Interviewer: The target is an EfeO-type cupredoxin-like domain-containing protein from a mine drainage metagenome.

Target sequence: MKRTLTTFIATLALVALGAGARPAGAAGVTNEVAAAGATSIVASSDGKFTPSTIVMHVGKTTTLHLTSSGGVHGLVSNRLHIPLTRIQPGKTVNVAVTPTKAGTYVLPCAIFCGLNHANMKLTVIVKQ

Starting nanobody, numbered sequentially: EVQLVESGGGLVQAGGSLRLSCVASGITIETNVLAWYRQPPGNERDWVATIVGGRTFYADSVKGRFTVSRDNAKNTLYLQMNSLEPEDTATYYCWDDDDEIWGQGTLVTVSS

The predicted pose of the binder on its target:
Amino acid sequence: MKRTLTTFIATLALVALGAGARPAGAAGVTNEVAAAGATSIVASSDGKFTPSTIVMHVGKTTTLHLTSSGGVHGLVSNRLHIPLTRIQPGKTVNVAVTPTKAGTYVLPCAIFCGLNHANMKLTVIVKQ
Amino acid sequence: EVQLVESGGGLVQAGGSLRLSCVASGITIETNVLAWYRQPPGNERDWVATIVGGRTFYADSVKGRFTVSRDNAKNTLYLQMNSLEPEDTATYYCWDDDDEIWGQGTLVTVSS
Repeated sequence: MKRTLTTFIATLALVALGAGARPAGAAGVTNEVAAAGATSIVASSDGKFTPSTIVMHVGKTTTLHLTSSGGVHGLVSNRLHIPLTRIQPGKTVNVAVTPTKAGTYVLPCAIFCGLNHANMKLTVIVKQ
Repeated sequence: EVQLVESGGGLVQAGGSLRLSCVASGITIETNVLAWYRQPPGNERDWVATIVGGRTFYADSVKGRFTVSRDNAKNTLYLQMNSLEPEDTATYYCWDDDDEIWGQGTLVTVSS
């Protein structure tokens, strides 16, 4: 359910680059789990992401497999180029992330996080 | 048939305020996840704020200065922008997450 998918690139400049800035199609092809490049994260109604801290590397793509064990939640990061992503029970949402700069990124829950939403955060540590 | 139309952008001095509107037609927005995004010149589109039900969420860079709200009777999403800074210069877009629809955008320019 990613809606901010680079529409501006694929639809406008489709110069046959094969860049697949295609909104929905990339999820099916890029969902293959690579052992080094995939991480499952569960958002829960008690206001947690599990795991709550993950590690990535500059220039390497990590695919996040996002789901909820209860309630609707959200994830977004302008600095990591993660669009507003709805996370709901019964669905897995896949978001590919390729960081360009090392650092620690704190991503608060951005949609509906239950009673303790102010403390619901995912920490992404990006190493070289 | 489904449209989101932003308005209210313009030129404003730093420290000033603007209120953006996004009028929806062809859909009812009351229960939808709605958001504002902005695209600064030469940069990618950034998330600004989300409203869903009675809850609001803000990017750190705008928290305390911007307020998102909704008028269900007018089928309209608002972004109240206060204490504007030159870094807020961007084209502002509304986004309906449920219908996957963007508006056309409204330009906000903040001069020093």

Designer: All structures and binding effects here are computed, not measured.

Interviewer: What happens with Arg55 to Lys and Phe57 to Leu, in the nanobody's CDR2?

Designer: Computed binding is essentially unchanged, so the starting design remains the current lead. Lys55 gives up arginine's hydrogen bond to target His117 but lies against that residue and Phe112. Leu57 keeps target Ala110 and trades Ile111 for Pro108. The gains and losses may cancel.

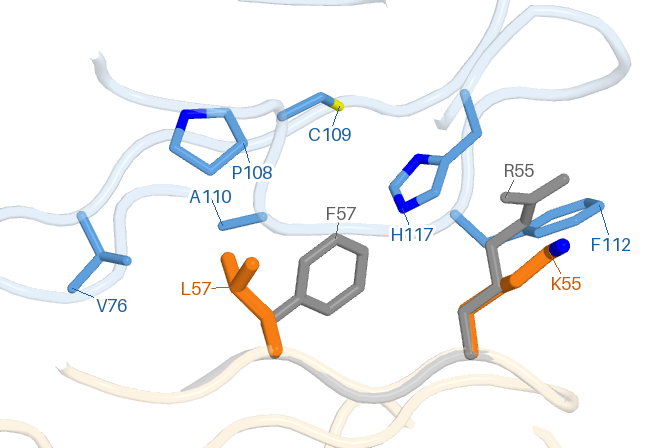
Arg55 to Lys and Phe57 to Leu near target Ala110, Phe112 and His117, with old side chains gray, new ones orange and target residues blue. Dashes in these pictures mark polar contacts in a single prediction; the text counts only contacts that most of the models share.

Interviewer: And Val33 to Glu in CDR1, with Asp97 to Ser in CDR3?

Designer: Computed binding falls sharply, with no reliable pose. Glutamate brings charge where valine meets the target's hydrophobic Ile111, and serine cannot keep aspartate's salt bridge to target Arg86. Either could be costly.

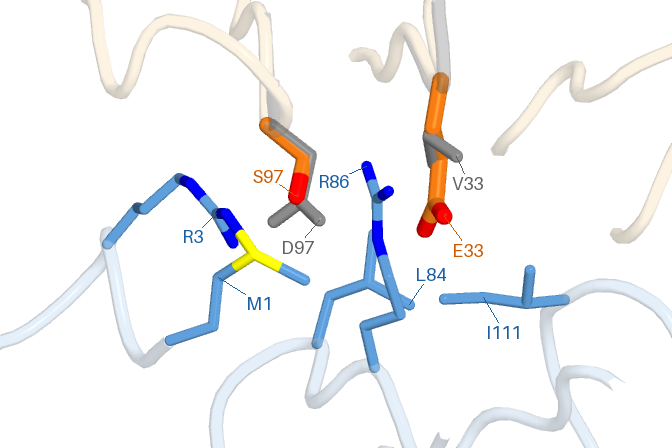
Val33 to Glu and Asp97 to Ser near target Arg86 and Ile111.

Interviewer: What about Arg55 to Ser, plus Asp96 to Met and Asp98 to Asn in CDR3?

Designer: These are predicted to impair binding, and the pose is uncertain. Asp96 has no stable contact to lose, but serine probably falls short of target His117, and asparagine lacks the charge for Asp98's salt bridge to target Arg86.

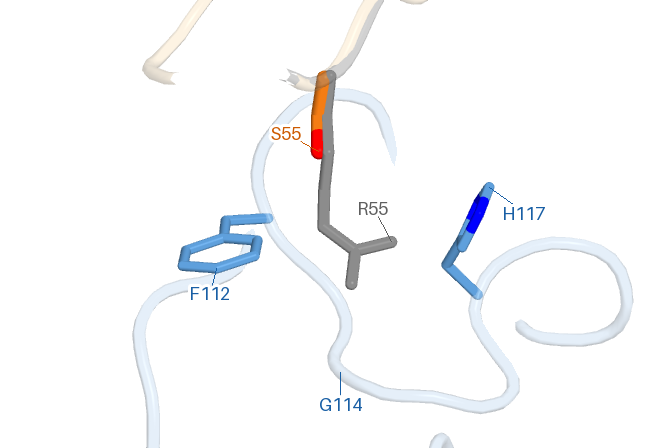
Arg55 to Ser near target Phe112 and His117.

Interviewer: Val33 to Ala, with Thr50 to Trp in CDR2 and Trp95 to Glu in CDR3?

Designer: Computed binding goes down, without a dependable pose. Alanine offers target Ile111 less surface, and tryptophan may crowd the spot where Thr50 grazes target Leu84 and Ala110. Trp95 has no consistent target contact.

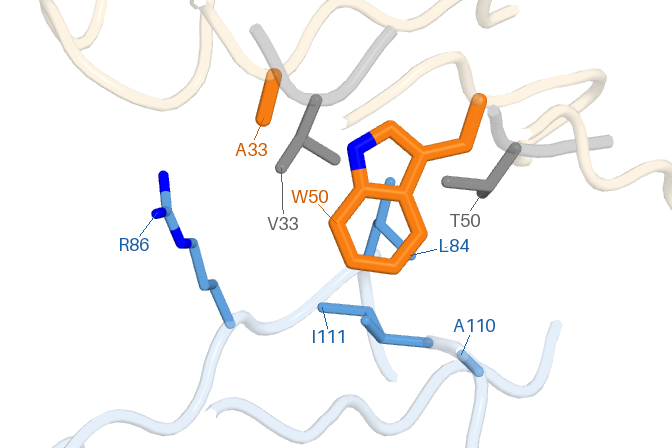
Val33 to Ala and Thr50 to Trp near target Leu84, Ala110 and Ile111.

Interviewer: How about Val52 to Leu in CDR2, with Asp97 to His?

Designer: The pair is predicted to impair binding, and the mutant's placement is unclear. Leucine reshapes a contact with target Ile111, while histidine removes a negative partner for target Arg86.

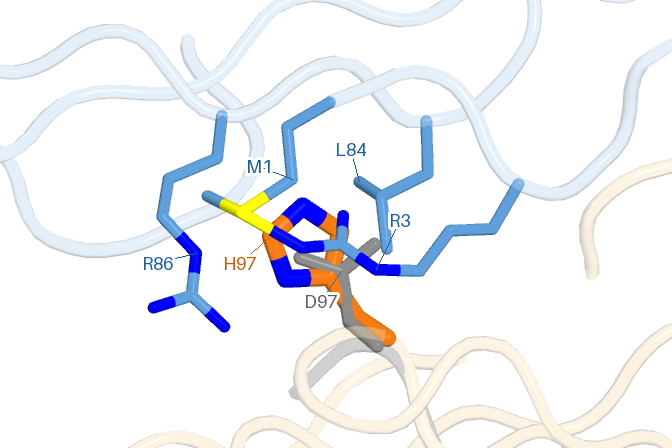
Asp97 to His near target Leu84 and Arg86.

Interviewer: Arg55 to Leu and Ala59 to Leu, both in CDR2?

Designer: Down goes computed binding, with the pose unresolved. Leu55 cannot hydrogen-bond to target His117, and Leu59 adds bulk where alanine just brushes target Asn78. Their effects can't be separated.

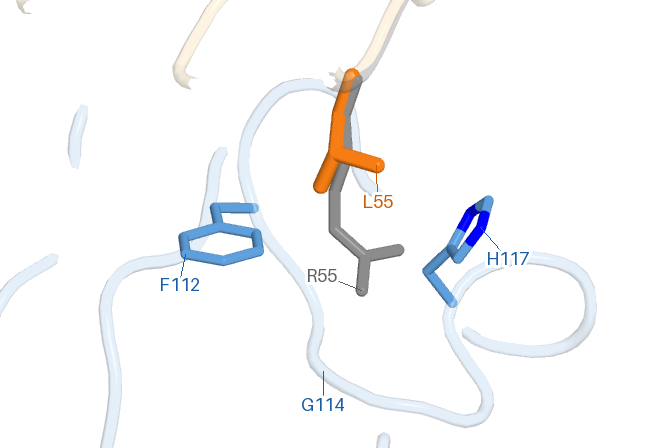
Arg55 to Leu near target Phe112 and His117.

Interviewer: What do Thr50 to Pro, Arg55 to Lys and Asp96 to Glu do?

Designer: They are predicted to impair binding severely, leaving no trustworthy pose. Lys55 is tolerated in the first mutant, and Asp96 has no lasting contact. I suspect proline, which could distort the backbone near target Leu84 and Ala110.

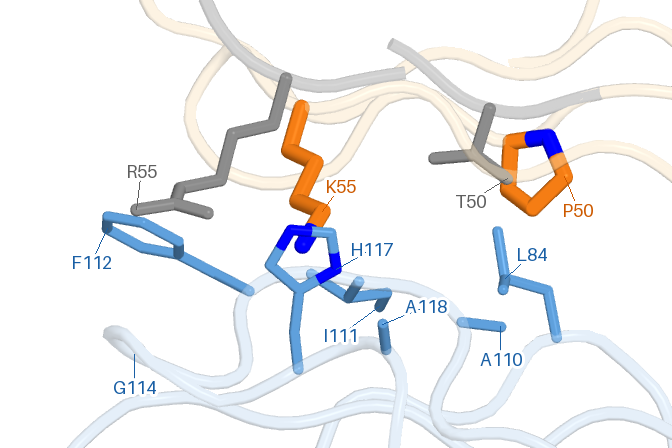
Thr50 to Pro and Arg55 to Lys near target Leu84, Ala110 and His117.

Interviewer: And Val33 to Ile, Val52 to Arg and Arg55 to Pro?

Designer: Computed binding goes up, and this mutant becomes the current lead. In a shifted pose, the longer Ile33 reaches target Arg86 as well as Ile111. Arg52 trades valine's contact with target Ile111 for Val72 and a hydrogen bond to the Phe112 backbone. Pro55 gives up target His117 for Phe112, which the binder's Phe57 now also touches. Closer engagement of that loop may explain the gain.

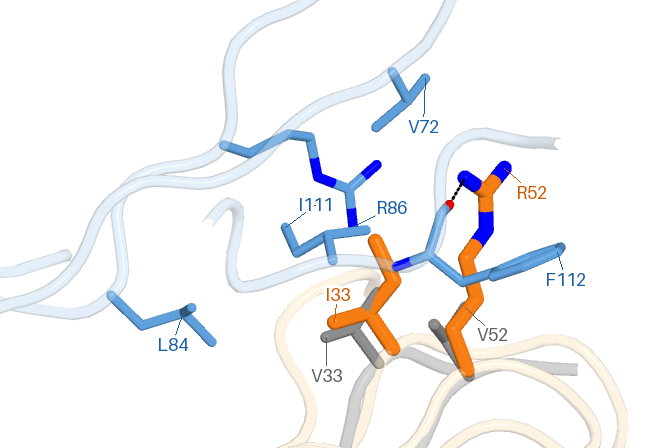
Val33 to Ile and Val52 to Arg near target Val72, Arg86, Ile111 and Phe112.

Interviewer: Thr28 to Ser in CDR1, with Phe57 to Val?

Designer: This is predicted to improve binding greatly, and both edits enter the current lead. Neither residue at 28 holds a target contact. Val57 keeps target Ala110, Ile111 and Phe112 but loses His117. The pose shifts, and the binder's Thr50 gains a hydrogen bond to the backbone of target Ala110. Perhaps valine allows a closer fit, though it isn't tested alone.

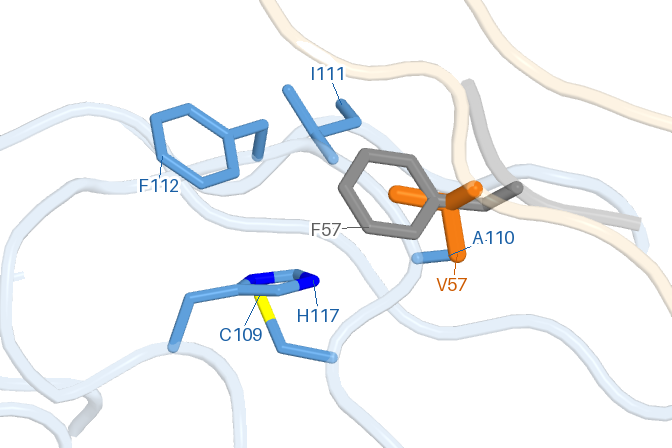
Phe57 to Val near target Ala110, Ile111, Phe112 and His117.

Interviewer: What about Ala35 to Trp in CDR1, with Pro55 to Leu?

Designer: Computed binding drops steeply, and no pose is convincing. Ala35 only skims target Leu84, but that need not mean there is room for tryptophan. Leucine also alters the surface facing target Phe112.

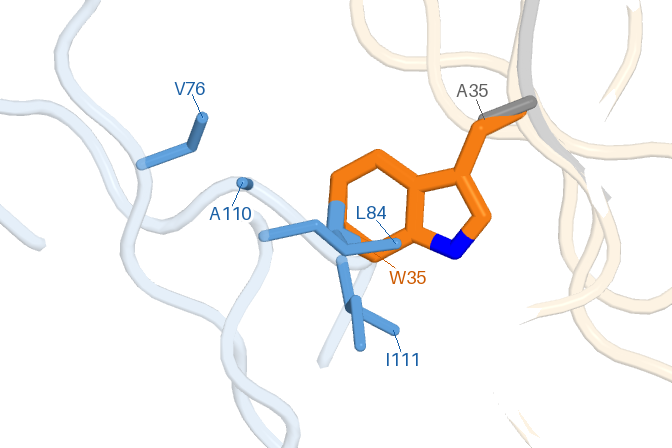
Ala35 to Trp near target Val76, Leu84 and Ile111.

Interviewer: Arg52 to Lys and Asp98 to Ser?

Designer: Together they are predicted to impair binding. Lysine keeps the contacts arginine now makes with target Val72 and Ile111, but serine replaces a salt bridge to target Arg86 with a glancing touch. The lost charge pair is the likelier cause, and a new contact between binder Trp95 and target Leu84 in the shifted pose doesn't compensate.

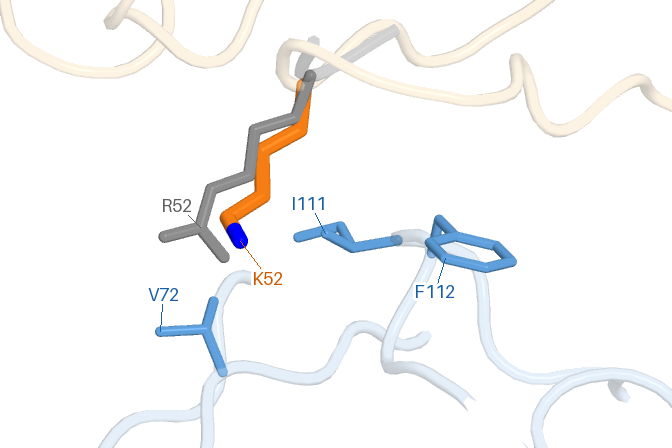
Arg52 to Lys near target Val72, Ile111 and Phe112.

Interviewer: And Ala35 to Glu with Asp98 to Thr?

Designer: Computed binding goes far down, with no settled pose. Threonine cannot form the salt bridge to target Arg86, and glutamate may bury a charge beside target Leu84.

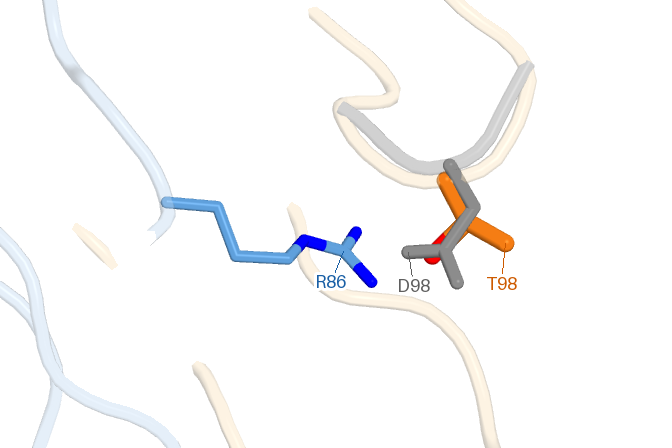
Asp98 to Thr near target Arg86.

Interviewer: How do Thr50 to Tyr and Val57 to Leu fare?

Designer: They are predicted to impair binding heavily, and the pose is doubtful. Thr50 sits against target Leu84 while hydrogen-bonding to the Ala110 backbone, a role tyrosine is probably too large for. Leucine may also crowd the target loop that Val57 touches.

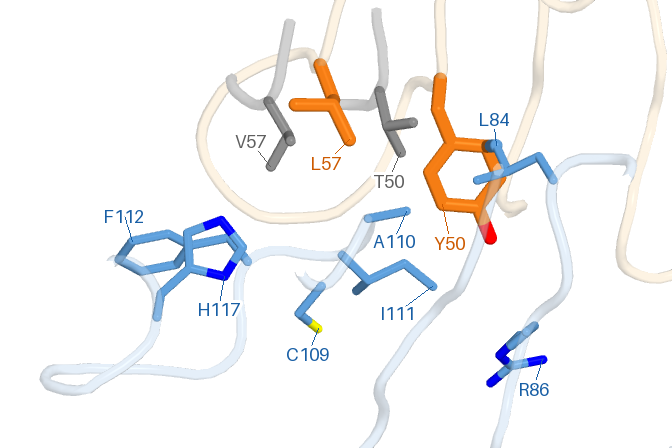
Thr50 to Tyr and Val57 to Leu near target Leu84, Ala110 and Phe112.

Interviewer: Suppose Arg52 to Val and Val57 to Phe restore two starting residues?

Designer: Computed binding plunges, with no clear placement. Valine probably cannot match arginine's reach to target Val72, and phenylalanine returns bulk beside target Ala110 to Phe112, perhaps undoing the closer fit.

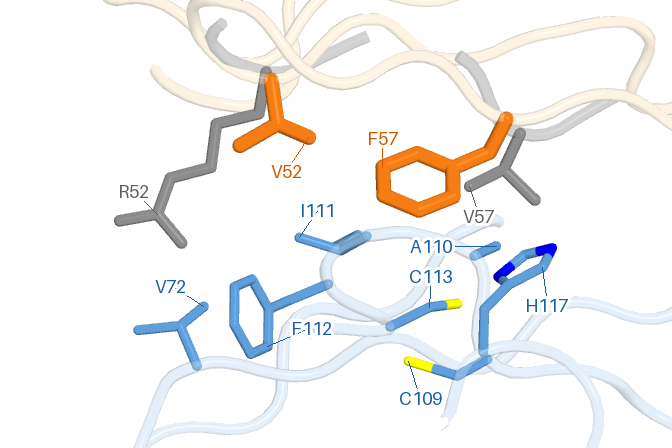
Arg52 to Val and Val57 to Phe near target Val72, Ala110 and Phe112.

Interviewer: Ile33 to Val, with Val57 to Tyr?

Designer: The edits are predicted to impair binding greatly, and the pose is unreliable. Valine may forfeit isoleucine's contact with target Arg86, while tyrosine puts a large ring where Val57 meets target Ala110 to Phe112.

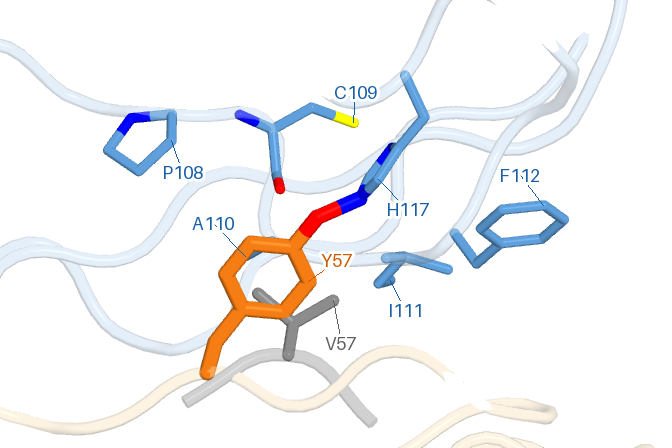
Val57 to Tyr near target Ala110, Ile111 and Phe112.

Interviewer: What about Pro55 to Val and Asp97 to Pro?

Designer: Computed binding falls a long way. Val55 still touches target Phe112, but Pro97 loses the salt bridge to target Arg86, the likelier cause. As the pose shifts, binder Ile33 leaves target Arg86 and binder Thr50 leaves target Leu84, although binder Val57 gains target His117.

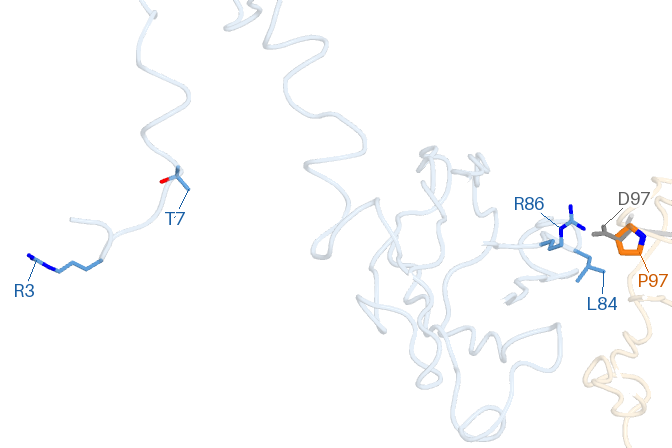
Asp97 to Pro near target Leu84 and Arg86.

Interviewer: Thr50 to Phe and Arg52 to Tyr?

Designer: These are predicted to impair binding badly, with no credible pose. Phenylalanine lacks threonine's hydroxyl and may not fit between target Leu84 and Ala110. Tyrosine replaces a flexible chain with a rigid ring beside target Val72 and Ile111.

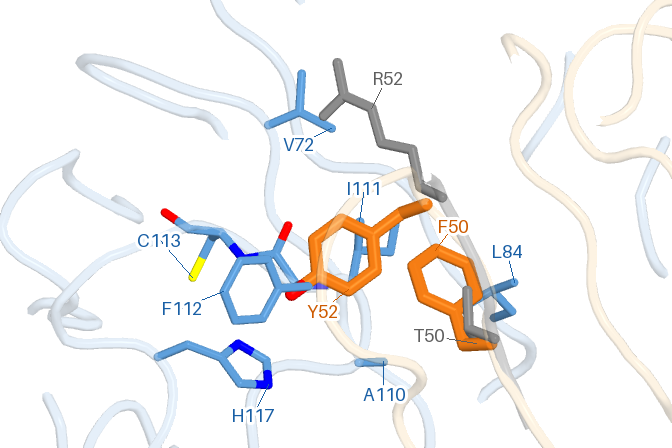
Thr50 to Phe and Arg52 to Tyr near target Val72, Leu84, Ala110 and Ile111.

Interviewer: And Pro55 to Thr, with Asp99 to Asn in CDR3?

Designer: Computed binding rises, making this the current lead. The pose shifts, but threonine rests on target Phe112 as proline does, and neither residue at 99 keeps a target contact. The contacts don't explain the gain.

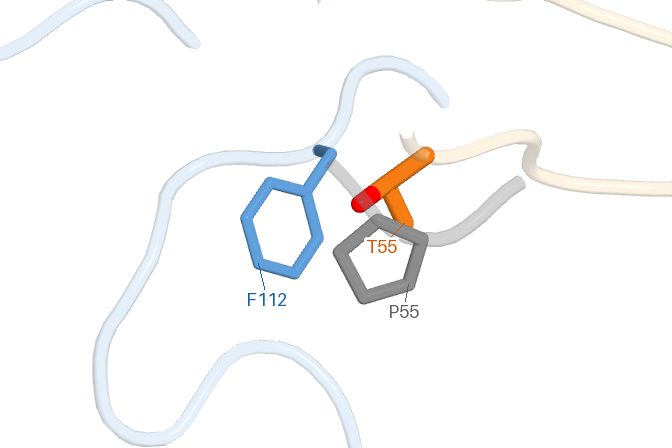
Pro55 to Thr beside target Phe112.

Interviewer: Which design is best overall?

Designer: That mutant, with a confidently modelled interface and far better predicted binding than the start. It carries Thr28 to Ser, Val33 to Ile, Val52 to Arg, Arg55 to Thr, Phe57 to Val and Asp99 to Asn.

Its sequence is: EVQLVESGGGLVQAGGSLRLSCVASGISIETNILAWYRQPPGNERDWVATIRGGTTVYADSVKGRFTVSRDNAKNTLYLQMNSLEPEDTATYYCWDDDNEIWGQGTLVTVSS

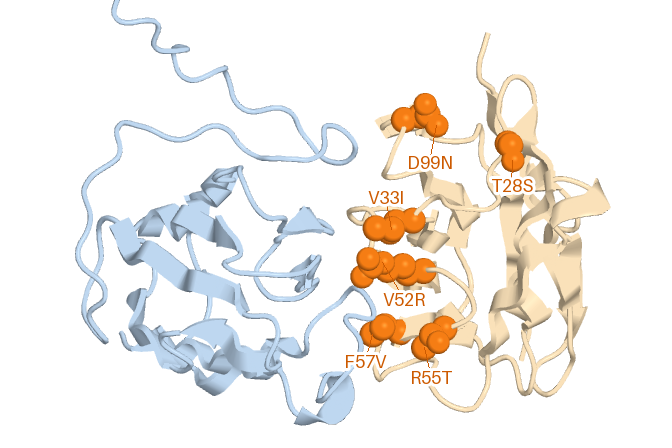
The final complex, with the target pale blue, the binder pale orange and changed side chains as orange spheres.

Interviewer: So what does this target want from a binder?

Designer: The predictions favor two aspartates, at binder positions 97 and 98, paired with Arg86 on a target strand. Every mutant replacing either has lower computed binding, though always alongside other edits.

At the target's Ala110 to Phe112 loop, they favor compact, branched side chains: Ile33, Thr55, Val57 and Thr50, which also hydrogen-bonds to the loop's backbone. The binder's long Arg52 adds hydrogen bonds to the backbones of target Val72 and Phe112. A bond to target His117 appears dispensable.

The framework contributes too, though no edit tests it: binder Tyr37 bonds to the backbone of target Leu84, binder Glu44 bonds to target His81, and binder Asp46 and Trp47 meet the target's Val76 to Asn78 stretch.

The predictions argue against large rings at binder positions 35, 50 and 57, negative charge at 33 or 35, and giving up either salt bridge to target Arg86.